The target is a DUF6966 domain-containing protein from Chryseobacterium.

Target sequence: MTIKDYCLQISKLLEKADYEKSKVFIQLGNLYVTHKEEALSIIKKMYGGMGSFNDLVLYKDGKVDIEANEKLSVLREDLYKAVLSEIIKLRC

Starting minibinder sequence: SRSVFREILDIALDVLISALQAGASEEKLDRIREKLEKIARDKVREDVRERGGGLSEEEKEERFEERLRSALALLRSIFNIALNWFMADN

All structures and binding effects described here are computed predictions, not laboratory measurements.

What happens when the binder takes S to R at position 3, F to N at 5, L to T at 74 and N to S at 84?

Prediction: The variant scores below the starting design, which remains the reference. The binder shifts, its N5 loses target E38, and its T74 hydrogen-bonds to target H35 but gives up packing against L31 and E38. The added polar contact may not repay the lost hydrophobic cover.

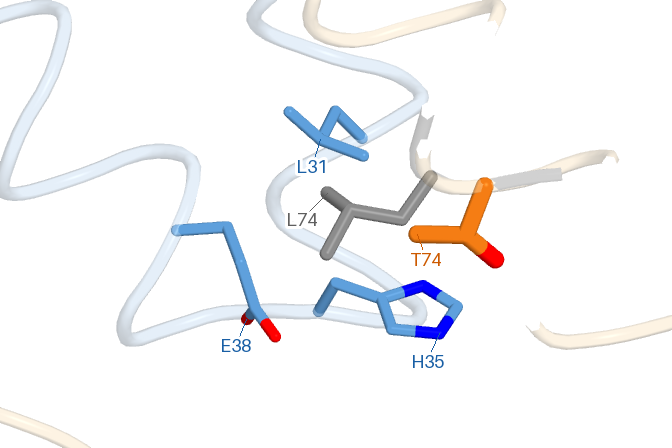
L to T at binder position 74, with the old side chain gray, the new one orange and target L31, H35 and E38 blue. In every panel, a dashed line is a polar contact in that particular model; the text goes by what most predictions agree on, which may be fewer bonds.

How do L to I at position 74 and N to A at 84 fare?

Prediction: The modelled interface improves, making this the reference. In a shifted pose, binder I74 keeps hydrophobic contact with target L31 and H35. Binder A84 cannot keep the hydrogen bond to target Q27, which suggests that bond was dispensable.

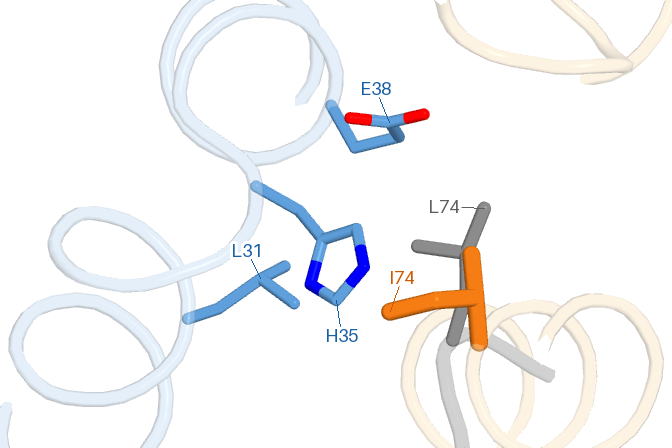
L to I at position 74, with target L31, H35 and E38.

What follows from L to V at position 9 and W to F at 85?

Prediction: Binding is predicted to be much weaker. Binder V9 no longer reaches target S41. Binder F85 stays against the hydrophobic patch of target V24, F25, M46 and F53, but loses Y19 and a backbone hydrogen bond to K21. Shrinking both side chains may loosen the fit.

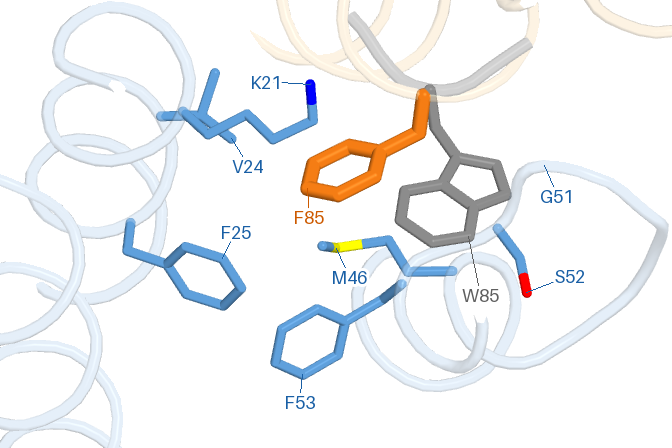
W to F at position 85, the old binder overlaid on the new pose, with target V24, F25, M46 and F53.

What about Q to G at position 21, L to M at 29, L to I at 75 and W to F at 85?

Prediction: The calculation strongly disfavors this variant. It finds no reliable placement, so contacts cannot explain the result. Binder positions 21, 29 and 75 had no stable target contact, though glycine might destabilize the first helix.

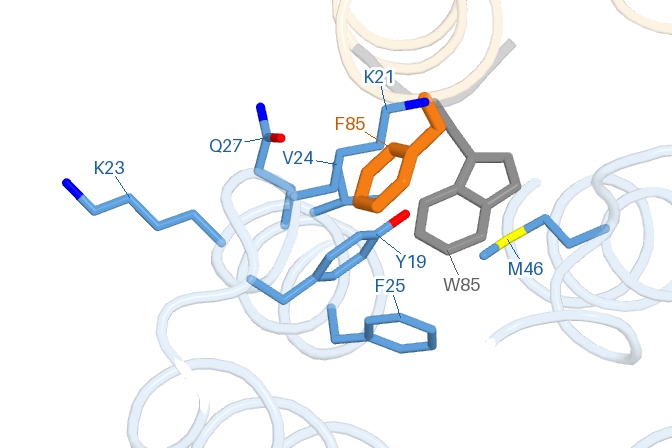
W to F at position 85, overlaid on the reference pose, with target K21, V24, F25 and M46.

How does the binder respond to S to H at position 3, R to K at 6, L to Y at 9 and W to L at 85?

Prediction: It scores far below the reference. Binder L85 covers less of the hydrophobic patch, losing target F53. As the pose shifts, binder K6 gains a salt bridge to target E37, but binder D14 loses one to target K45, and binder D10 approaches the like-charged target E38. Packing and charge may both contribute.

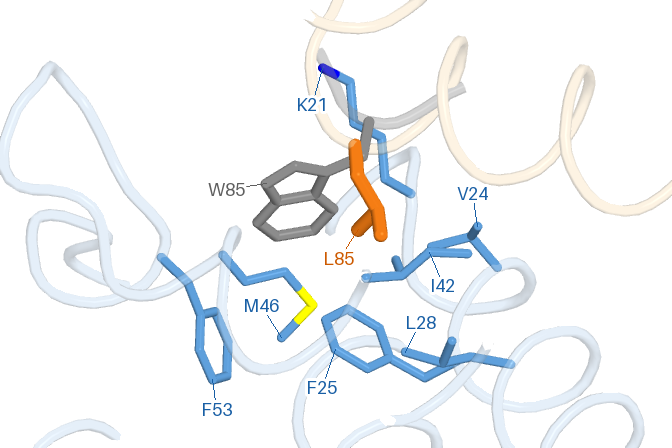
W to L at position 85, with target V24, F25, M46 and F53.

What comes of L to V at position 9, S to I at 77, I to V at 81 and W to F at 85?

Prediction: This variant is predicted to bind more tightly and becomes the reference. The substitutions at 9 and 85 fared badly by themselves, so the pair at 77 and 81 in the third helix makes the difference. Binder I77 rests against target Q27 and L31, where serine only grazed L31, and binder V81 trades those same residues for target V24 and M46. Together they seem to cover this largely nonpolar surface better.

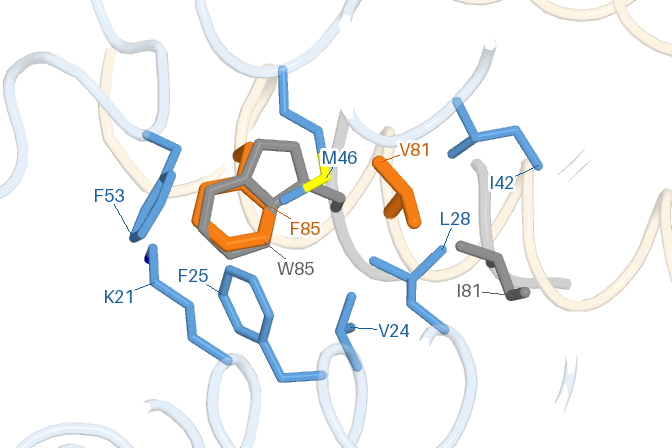
W to F at position 85 and I to V at 81, with target V24, L28, I42 and M46.

What do R to E at position 6 and F to Y at 79 do?

Prediction: The variant scores about level, and the reference stays. Binder E6 loses a backbone hydrogen bond to target E38 and puts negative charge beside both it and E37, apparently at little cost. Binder position 79 stays out of contact.

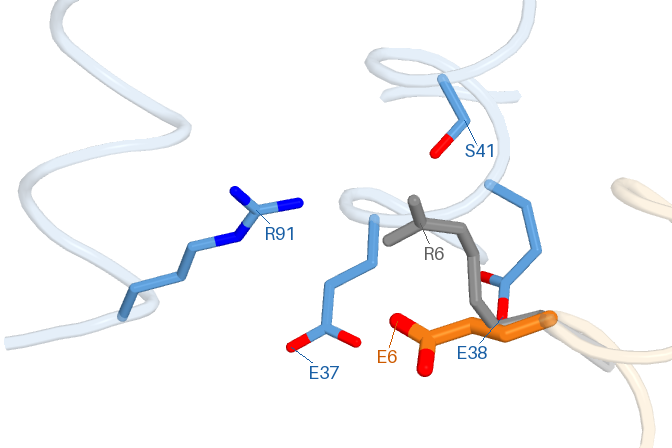
R to E at position 6, with target E37, E38 and S41.

How about V to A at position 9, L to K at 13, N to L at 80 and F to Y at 85?

Prediction: The modelled interface deteriorates sharply. Binder K13 and Y85 gain hydrogen bonds to target S41 and the K21 backbone, respectively. However, binder A9 scarcely reaches target E38, and binder L80 cannot hydrogen-bond to target Q27. The new polar groups may also cost more to bury than their bonds return.

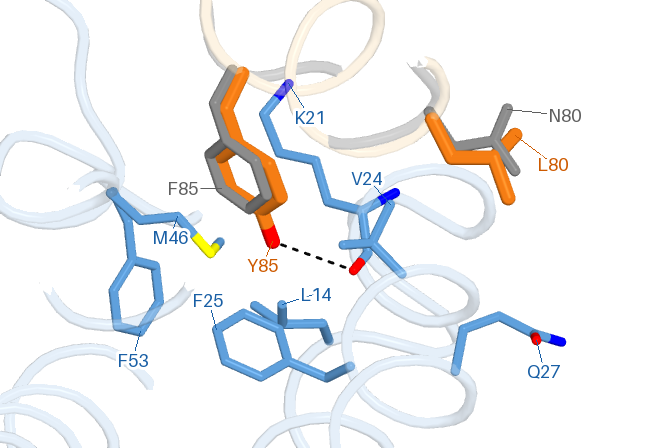
F to Y at position 85 and N to L at 80, with target K21, V24, F25 and Q27.

What results from F to Y at position 5, N to S at 80, V to F at 81 and A to V at 84?

Prediction: The calculation has no clear preference, so the reference holds. Binder F81 trades target L28 for K45, and binder V84 lies against target E20, K21 and V24. This packing may offset the hydrogen bonds lost at binder positions 80 and 84.

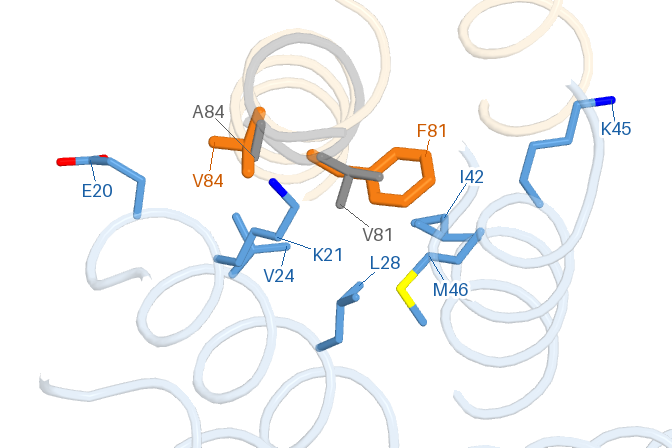
V to F at position 81 and A to V at 84, with target E20, V24, K45 and M46.

What is the effect of V to K at position 9 and V to I at 81?

Prediction: Much weaker binding is expected. Binder K9 hydrogen-bonds to target S41 but lies against the nonpolar I42, where partly burying a charge could be costly. Binder I81 also exchanges target I42 for M50, so neither substitution can be blamed alone.

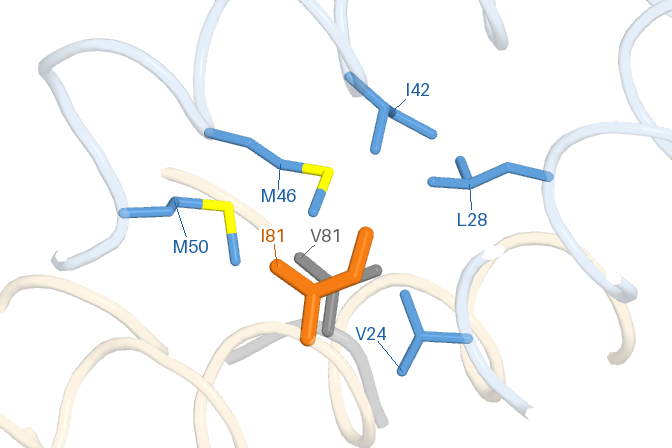
V to I at position 81, with target V24, L28, I42, M46 and M50.

Where do R to L at position 6, I to N at 74, F to Q at 85 and N to Q at 90 lead?

Prediction: The variant is disfavored by the calculation. The binder docks differently, its N74 meeting target Y80 and its Q85 leaving the hydrophobic patch for target I88. The nonpolar side chains they replace probably helped fix the pose.

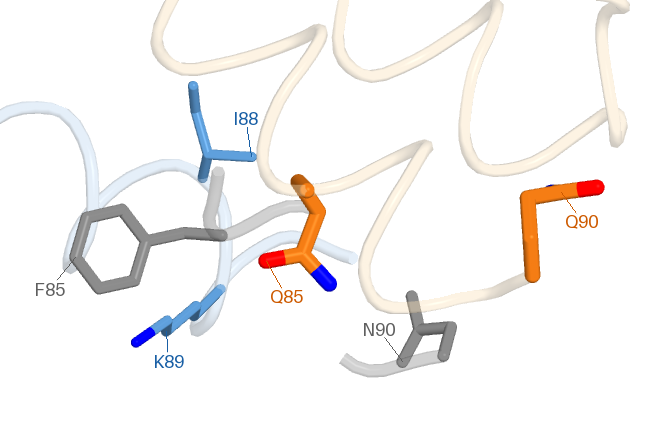
F to Q at position 85 and N to Q at 90, the old binder overlaid on the new pose, with target I88 and K89.

How do I to L at position 77, I to F at 78, N to Q at 80 and N to H at 90 compare?

Prediction: They score far below the reference. Binder Q80 loses the hydrogen bond to target Q27, and binder L13 slips off target I42, yet binder L77 and F78 keep their partners. These modest changes do not readily explain so large a drop.

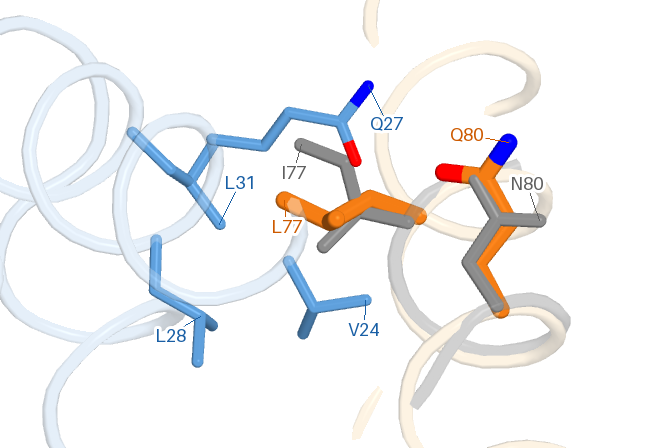
I to L at position 77 and N to Q at 80, with target V24, Q27, L28 and L31.

What happens with L to W at position 13, R to K at 49, V to A at 81 and F to Y at 86?

Prediction: The calculation favors this variant, which becomes the reference. Binder Y86 hydrogen-bonds to the target backbone at K45, M46 and G48, which a phenylalanine side chain cannot do. Binder W13 covers target K45 and M46, perhaps compensating as binder A81 withdraws, and binder D10 gains a salt bridge to target K45. Binder K49 makes no lasting contact. No substitution can take sole credit.

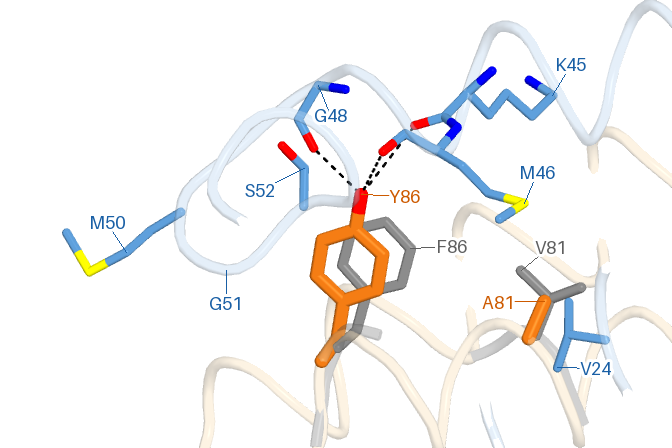
F to Y at position 86 and V to A at 81, with target V24, K45, M46, G48 and S52.

What about F to L at position 5, R to Q at 6, F to Y at 79 and A to I at 81?

Prediction: Predicted binding is about unchanged, and the reference is kept. Binder I81 restores packing against target V24, L28 and M46, while binder L5 loses target H35 and binder Q6 contacts only target S41. Gains and losses may cancel.

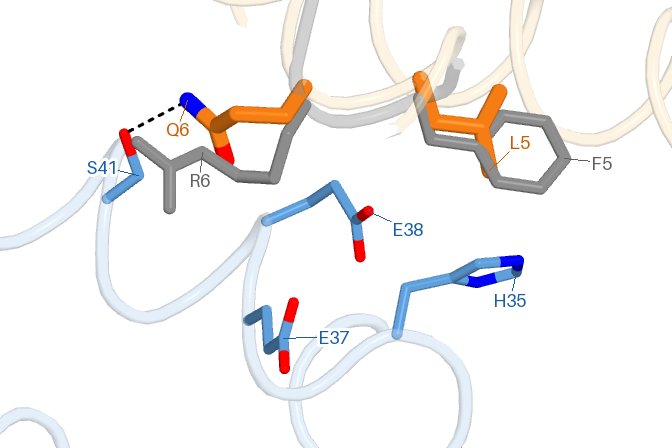
R to Q at position 6 and F to L at 5, with target H35, E37, E38 and S41.

What follows from S to Q at position 3 and A to G at 84?

Prediction: The modelled interface deteriorates. Binder Q3 loses serine's hydrogen bond to target E38, and the backbone bond from binder position 84 moves from target K21 to Y19. Glycine may also loosen the third helix.

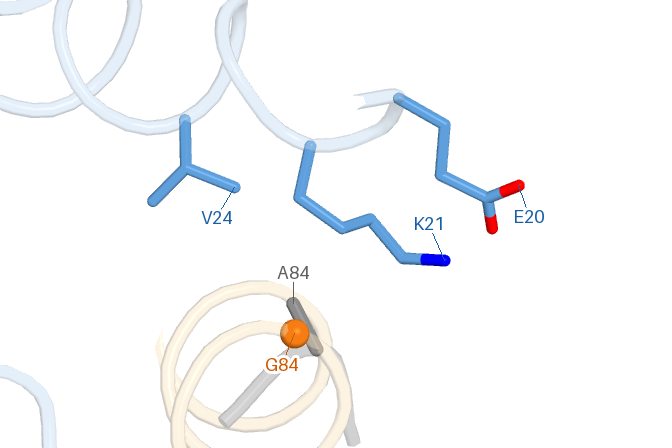
A to G at position 84, with target E20, K21 and V24.

How do V to L at position 9, R to I at 76, F to M at 85 and Y to E at 86 fare?

Prediction: The variant is predicted to bind far more weakly. Binder M85 loses target K21, F25 and F53, and binder E86 makes none of tyrosine's bonds to the target backbone. Losing both rings likely outweighs the wider reach of binder L9.

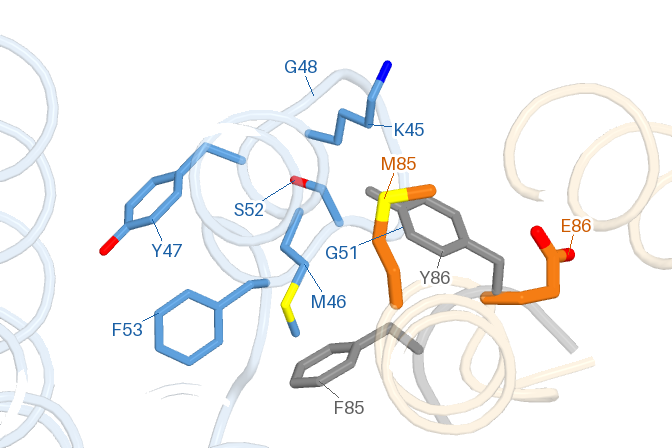
F to M at position 85 and Y to E at 86, with target K45, M46, G48 and F53.

The best design overall scores far above the start and carries V9, W13, K49, I74, I77, A81, A84, F85 and Y86 as its substitutions.

Its sequence: SRSVFREIVDIAWDVLISALQAGASEEKLDRIREKLEKIARDKVREDVKERGGGLSEEEKEERFEERLRSALAILRIIFNAALAFYMADN

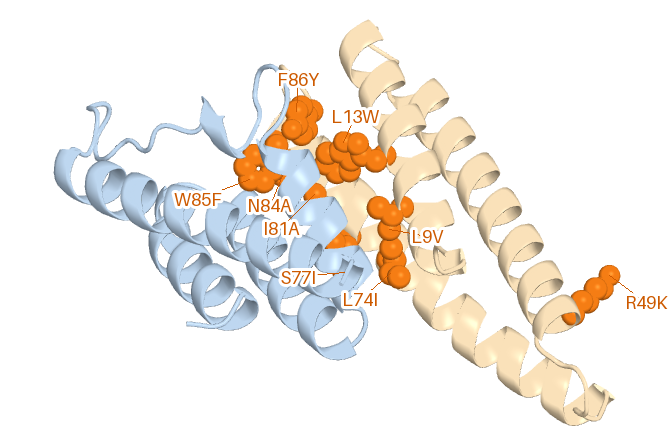
The final complex, with the target pale blue, the binder pale orange and side chains that differ from the start as orange spheres.

The predictions favor a binder whose third helix lays nonpolar side chains along the target: isoleucine at 74 against target H35 and E38, isoleucine at 77 against target Q27, L28 and L31, and an aromatic ring at 85 against target F25, M46 and F53. Phenylalanine serves there when binder positions 77 and 81 suit it, and position 81 accepts several hydrophobic sizes depending on its neighbors. Binder W13 over target K45 and M46, and binder Y86 bonding to the nearby backbone, are favored as part of a group.

Around this core, the favored design keeps binder V9 against target E38 and I42, with polar links from binder S3, D10, N80 and A84 to target E38, K45, Q27 and K21, respectively. The predictions argue against nonaromatic residues at binder position 85, polar residues at 74, lysine at 9 and glycine at 84, although each appears only alongside other substitutions.